Interviewer: What is the target?

Designer: It is a fish protein from Ovalentaria, V-set domain-containing T-cell activation inhibitor 1-like isoform X1, or possibly one domain of it. The site spans a helix near its N terminus, a face of beta strands and nearby loops. Every structure and outcome we discuss is inferred from computer prediction, and none is measured.

Interviewer: The target sequence is: MEHLDRVWLLLLCSLNSVVCQLHVEGHVNEEVVLPCVYTEGDSSSNVFWRDKDNLFVLDIIGGVEQTQTQNERFRGRVSSFPAEYHKGNFSITMKDLTMEDSGPYECHIPDDFQRDITLTVNAPRVVPTPPPSPAGGAAVTHPSTWLCSLLLCLCSSAV

The starting binder, a 63-residue minibinder with two helices, is: SLLELLYRKVARKFDRYASLYPILKRNSGSPKVRAMAERVRERMIEMAIAMLLLEEMMRRARQ

Co-folded model of the target and the binder:
Amino acid sequence: MEHLDRVWLLLLCSLNSVVCQLHVEGHVNEEVVLPCVYTEGDSSSNVFWRDKDNLFVLDIIGGVEQTQTQNERFRGRVSSFPAEYHKGNFSITMKDLTMEDSGPYECHIPDDFQRDITLTVNAPRVVPTPPPSPAGGAAVTHPSTWLCSLLLCLCSSAV
Amino acid sequence: SLLELLYRKVARKFDRYASLYPILKRNSGSPKVRAMAERVRERMIEMAIAMLLLEEMMRRARQ
């Protein structure tokens, strides 16, 4: 009986997680930050970054980056901010972007916290006439992500 | 269909947890890591149950 209730909660939360994604934009050969901030996290958190194919992007176990298990695609291109872990900041940088880097990424603390990010990598910038401050950065839709996080993603602490 | 969408989402989450379990067991010197490994195992059991239920529901919907 208790397991069936938990199973139905899992199914409901699985539907809601589709709407709680953060969108990040980058360009080929440039660098981006994939944000992951969890205020309840700290230097003892165990954090697992995965890509669309469940490839190992970066593991952080007990405040130590684990490069031994990192997939070859990401070696040398991905880093985090160890000085920030105590604040719950587990964001990563990814440099030397290619079009193949586009897709969903996941920052995951099992049974505690999950942040889903969709990265879109566009063709290299054309630089004799850059657009004025790309308002597209402001269109990263953080406000709608906030509402989604507050109302629908509360289940993620249980799943 | 909605049932197929749910099944794929649960299966993907199950696969992610299954890949984490051995990593957590290898690092189980910490009580926090050991507790996390046990919760991961419990969630995987729940996901397996959910997948079996969804499979049966999809089978009945095709009748």

Our first step puts serine in place of the binder's Lys32 and histidine in place of Val33. What happens?

Designer: The pair is predicted to be deleterious. In the parent sequence, the best design so far, Lys32 on the second helix hydrogen bonds to the target's Ser44, and Val33 only grazes target Asn46. The variant has no reliable modelled pose, so I can't say whether the shorter serine or the bulkier histidine is responsible.

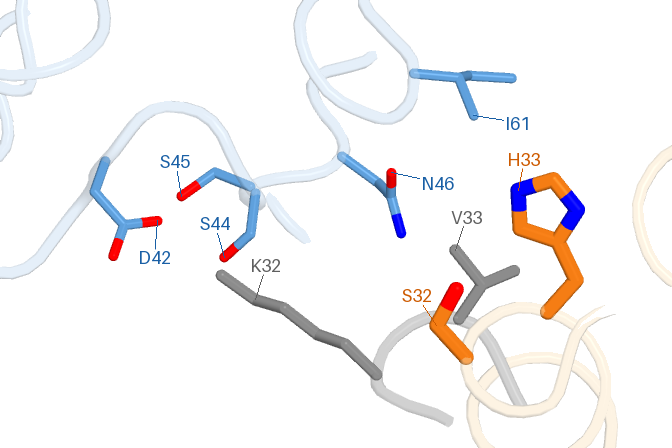
Ser32 and His33 near target Ser44 and Asn46, with old side chains gray, new ones orange and target residues blue. Here and below, any dashes link polar atoms that lie close in one sampled model; the text follows the consensus of the predictions, so the two can differ.

Interviewer: What about phenylalanine in place of Leu6, with alanine in place of Glu46?

Designer: Computed binding goes down. Leu6, on the first helix, rests against target Leu15, while Glu46, on the second, forms a salt bridge with target Arg6. Alanine cannot keep that charge pair, and phenylalanine may fit poorly, but the variant's placement is too uncertain to tell.

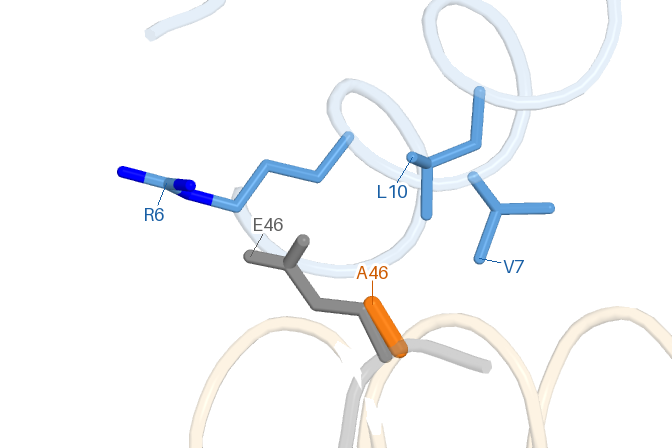
Alanine in place of Glu46, near target Arg6, Val7 and Leu10.

Interviewer: Next come valine in place of Ala50 and lysine in place of Leu54.

Designer: That variant is expected to be a weaker binder. Ala50 sits at the edge of contact with target Val7, Leu10 and Leu11, and Leu54 leans on Leu11. Added bulk or added charge could each disturb this greasy patch, though no dependable pose emerges to show it.

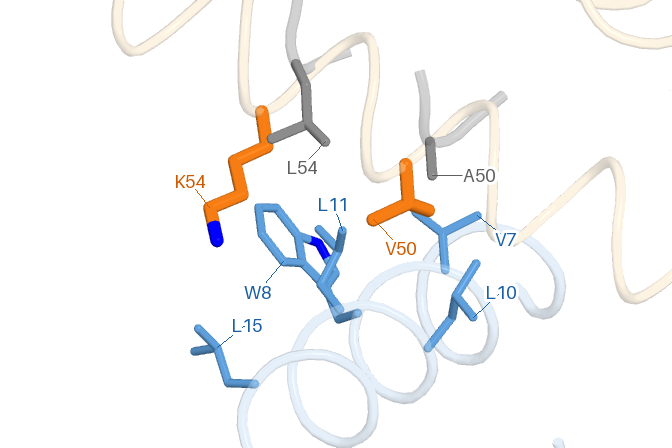
Val50 and Lys54 laid onto the parent's pose, near target Val7, Leu10 and Leu11.

Interviewer: And arginine in place of Ala50, alone?

Designer: It is predicted to impair binding. Again the binder can't be placed with confidence. My inference is that a long, charged side chain is ill suited to the nonpolar stretch of target helix that alanine just brushes.

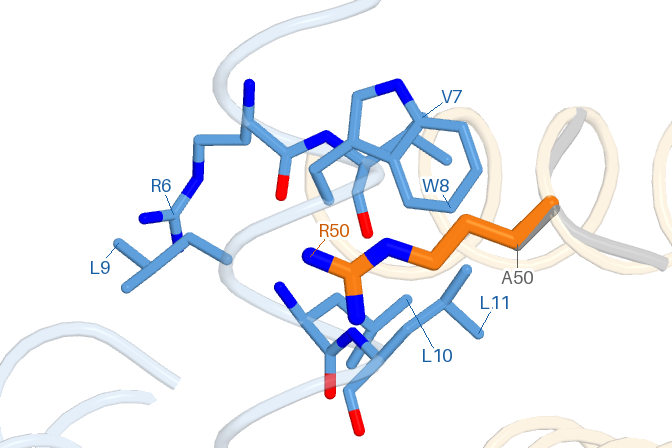
Arg50 laid onto the parent's pose, near target Val7, Leu10 and Leu11.

Interviewer: How does isoleucine in place of Leu54 fare?

Designer: It is predicted to be neutral, so the parent stays. Isoleucine meets target Leu11 as leucine does, and the binder's Leu6 now touches Leu11 too. Either hydrophobic shape seems to serve.

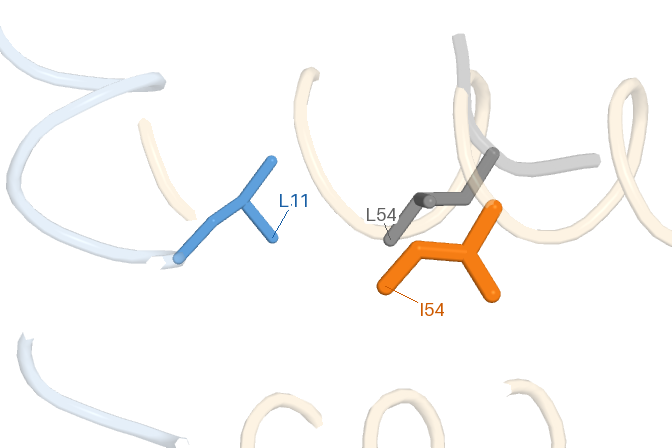
Isoleucine in place of Leu54, beside target Leu11.

Interviewer: Then arginine in place of Lys32?

Designer: Computed binding is about the same, and the substitution is not kept. Arginine preserves the hydrogen bond to target Ser44, lies against that residue and adds a salt bridge with Asp42. An extra charge pair need not pay off, perhaps because water competes for it.

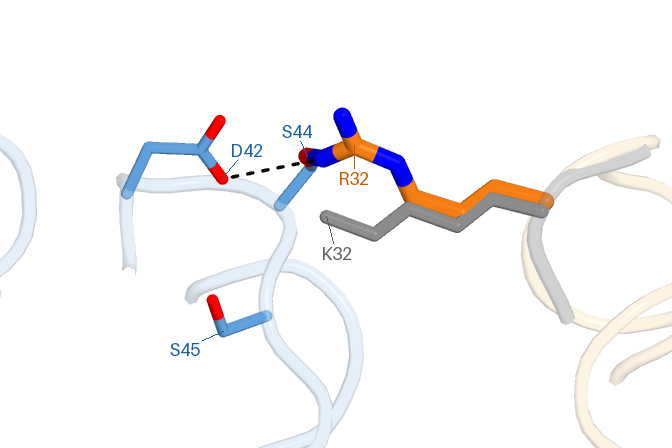
Arginine in place of Lys32, near target Asp42 and Ser44.

Interviewer: What does phenylalanine in place of Asn27 do?

Designer: It is predicted to be strongly beneficial, and this variant becomes the parent sequence. Asn27, on the first helix, lies against Ile61 on the target's strand face. Phenylalanine keeps that contact and extends to Gln66. A broad nonpolar ring probably covers isoleucine better than a small polar amide can.

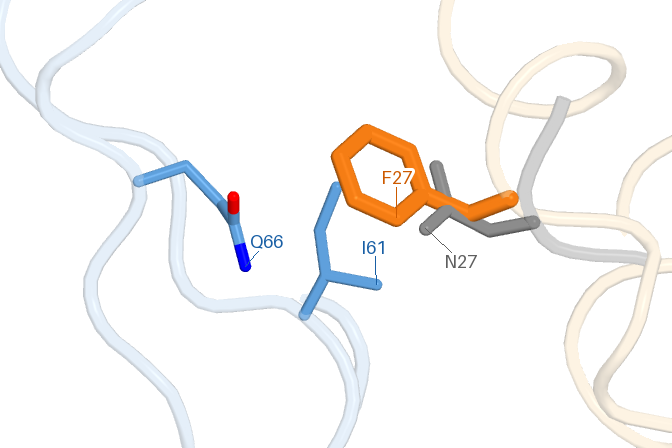
Phenylalanine in place of Asn27, against target Ile61 and Gln66.

Interviewer: On that parent, we have phenylalanine in place of Met36 and aspartate in place of Glu46.

Designer: Together they are predicted to impair binding, so neither is retained here. Met36 touches target Asn46 and Pro110, whereas phenylalanine touches only Pro110. Aspartate keeps glutamate's salt bridge with Arg6 and hydrogen bond to His3, though it lies less closely against His3. Elsewhere, the binder's Arg12 gains polar contacts while Lys9, Val10 and Lys13 lose packing. The rigid ring may shift the binder, but this step can't separate the substitutions.

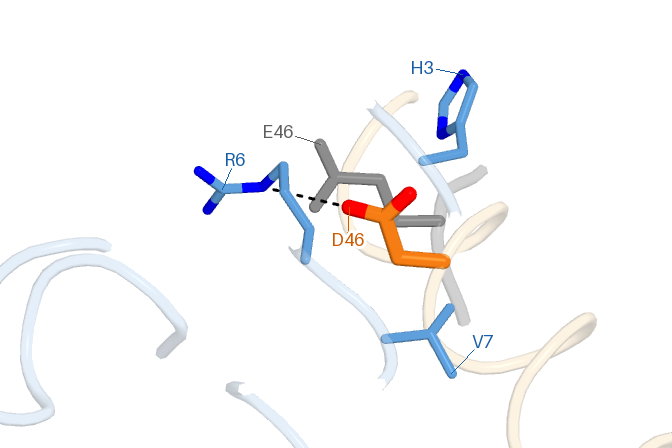
Aspartate in place of Glu46, near target His3, Arg6 and Val7.

Interviewer: Now tyrosine in place of Leu20, again with aspartate in place of Glu46.

Designer: Computed binding goes up sharply, and both substitutions enter the parent sequence. Leu20, on the first helix, contacts target Phe48 and Pro110. Tyrosine keeps those, reaches Arg50 and His108, and hydrogen bonds to His108. A ring with a polar tip suits such a mixed surface. Asp46 still engages His3 and Arg6. The new contacts point toward tyrosine, but neither substitution appears alone, so the credit belongs to the pair.

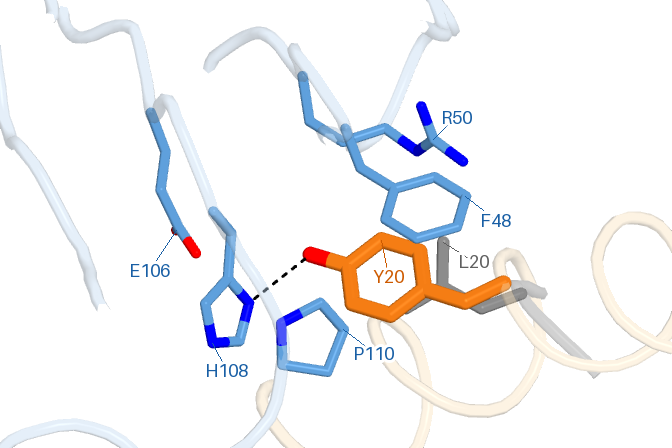
Tyrosine in place of Leu20, among target Phe48, Arg50, Glu106, His108 and Pro110.

Interviewer: What follows from aspartate in place of Leu54?

Designer: We expect a much weaker binder. Leucine's contact with target Leu11 gives way to a complex with no trustworthy pose. A carboxylate is costly to strip of water beside a leucine. Since isoleucine is tolerated here and the lysine-containing variant also falls, the position appears to want a hydrophobic side chain.

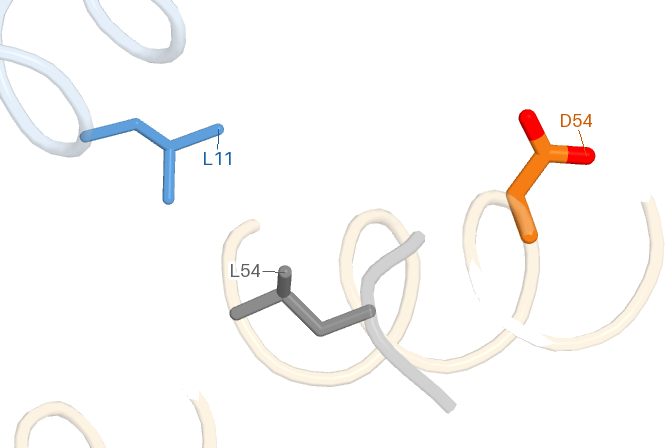
Asp54 laid onto the parent's pose, beside target Leu11.

Interviewer: And glutamate in place of Arg43?

Designer: The substitution is predicted to be deleterious. Arg43, on the second helix, forms a salt bridge with target Asp111 and touches Arg6 and Val159, despite sharing Arg6's positive charge. Glutamate loses these contacts and brings a negative charge close to Asp111. Pairing with that aspartate seems to matter more than avoiding the arginine.

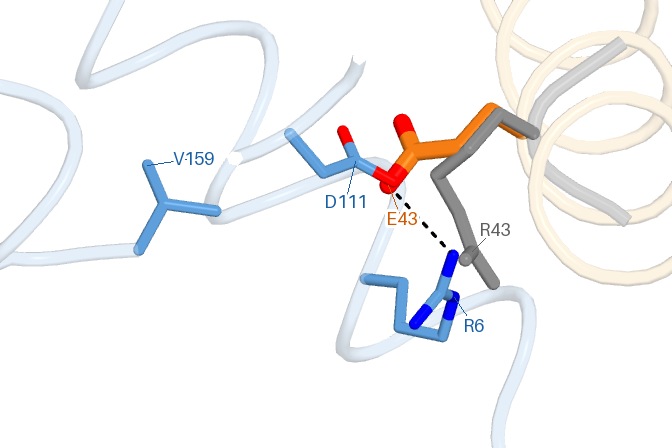
Glutamate in place of Arg43, near target Arg6, Asp111 and Val159.

Interviewer: What about valine in place of Ile23?

Designer: Predicted binding is essentially unchanged, and isoleucine stays. Ile23, on the first helix, nestles among target Phe48, Phe56 and Ile61. The shorter valine gives up Phe56 but holds the others, while the binder's Ser19 gains a backbone hydrogen bond to Arg50. The remaining hydrophobic contact is apparently enough.

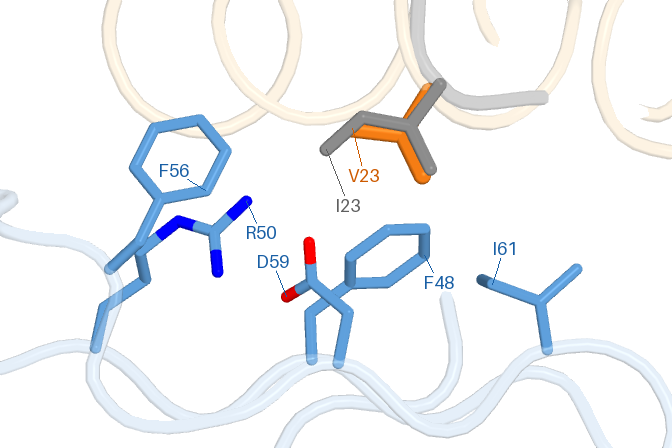
Valine in place of Ile23, near target Phe48, Phe56 and Ile61.

Interviewer: Next door, serine in place of Leu24?

Designer: Computed binding goes down steeply. Leu24 sits against target Asn46 and Phe48, and serine makes no lasting contact with the target. The binder's Met36 now reaches Phe48, but Lys9 loses its hydrogen bonds to target Ser14 and Ser17. A small polar side chain probably leaves a gap over Phe48 that neighbors can't adequately fill.

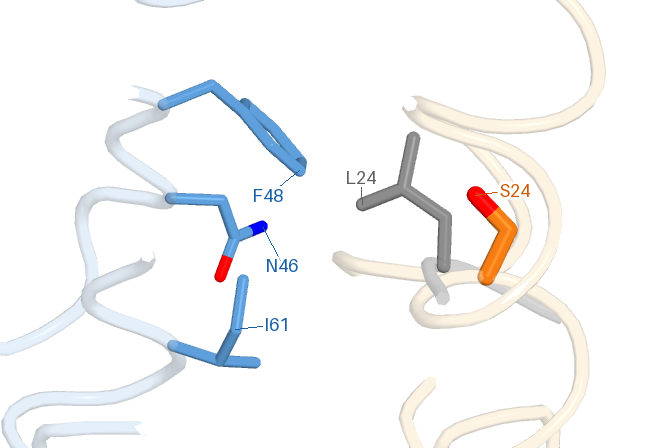
Serine in place of Leu24, near target Asn46, Phe48 and Ile61.

Interviewer: How about phenylalanine in place of Met47?

Designer: It is predicted to improve binding, and it joins the parent sequence. Met47, on the second helix, contacts target Leu10, while the ring spans both Leu10 and Val159, plausibly covering more nonpolar surface. The binder's Lys13 also gains a hydrogen bond to the backbone of Val159, and Tyr20 gains one to Glu106, although Val10 and Arg43 lose some packing.

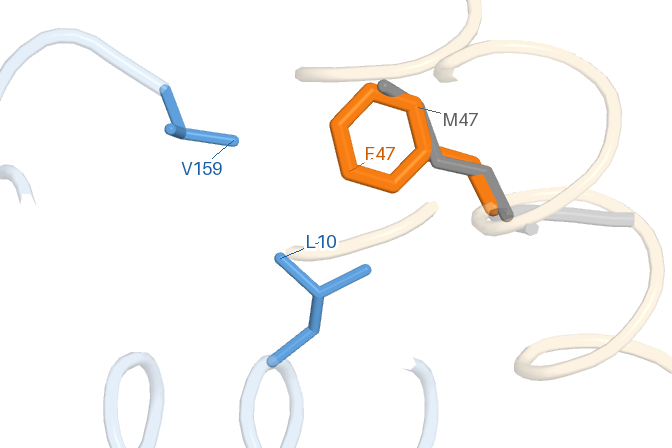
Phenylalanine in place of Met47, with target Leu10 and Val159.

Interviewer: Then alanine in place of Val10, together with threonine in place of Tyr20?

Designer: The pair is predicted to be strongly deleterious. Valine and alanine at position 10 both merely skim target Leu11. Threonine at 20 keeps only Phe48, losing tyrosine's contacts with Arg50, His108 and Pro110 and its hydrogen bonds to Glu106 and His108. The first helix also loses contacts with target Ser14 and Leu15. Removing the ring is the likelier cause, though alanine may contribute.

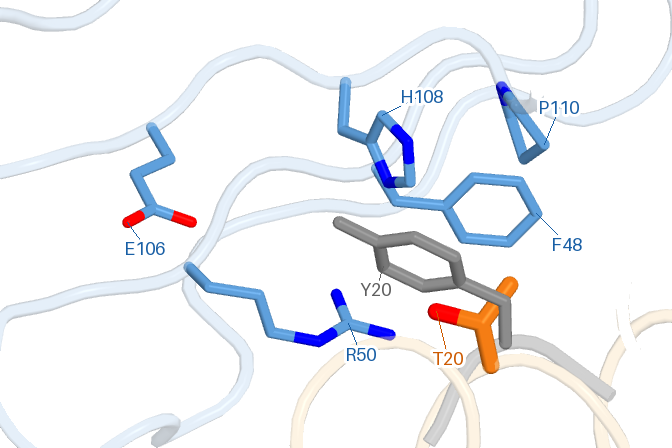
Threonine in place of Tyr20, near target Phe48, Arg50, Glu106, His108 and Pro110.

Interviewer: And alanine in place of Asp15?

Designer: It is predicted to be neutral, so the parent is unchanged. This first-helix residue hydrogen bonds to target Asn54 through its backbone, which alanine does equally well. The binder's Leu6 and Ala50 gain contact with Leu11, to no clear effect.

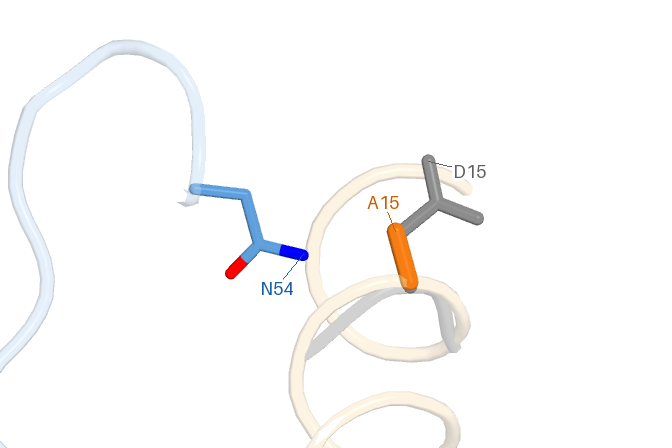
Alanine in place of Asp15, beside target Asn54.

Interviewer: Which design comes out best overall?

Designer: The one carrying Tyr20, Phe27, Asp46 and Phe47. Its modelled interface is confident, and it is expected to be a much stronger binder than the starting design.

Its sequence is: SLLELLYRKVARKFDRYASYYPILKRFSGSPKVRAMAERVRERMIDFAIAMLLLEEMMRRARQ

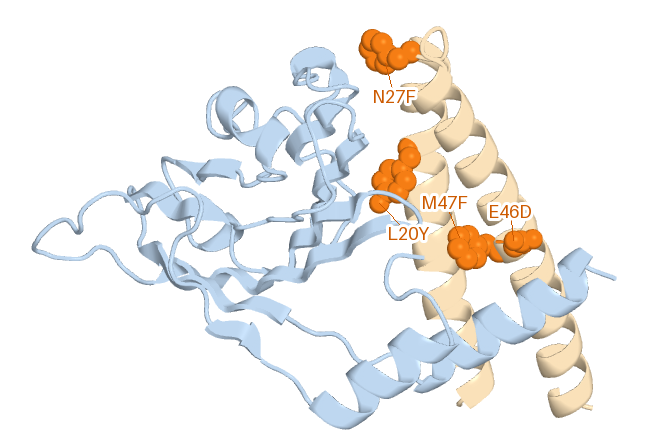
The whole final complex, with the target pale blue, the binder pale orange and the side chains that differ from the start as orange spheres.

Interviewer: So what does this target want from a binder?

Designer: The predictions favor broad hydrophobic coverage of two surfaces. On the target's strand face, around Phe48 and Ile61, they favor an aromatic ring at binder position 27, leucine at 24, and isoleucine or valine at 23. At 20 they point to tyrosine, which can also hydrogen bond to Glu106 and His108. Along the target's N-terminal helix, they favor phenylalanine at 47, bridging Leu10 and Val159, a small residue at 50, and leucine or isoleucine at 54 against Leu11.

Around those patches, they favor a positive charge at 43 for target Asp111. The best design also keeps an acid at 46 facing Arg6, though that residue is never changed alone. Lysine and arginine do equally well at 32, and position 15 can do without its charge. The things to avoid are charges against the target's leucine-rich helix, an acid next to Asp111, and small polar residues where a large side chain covers Phe48.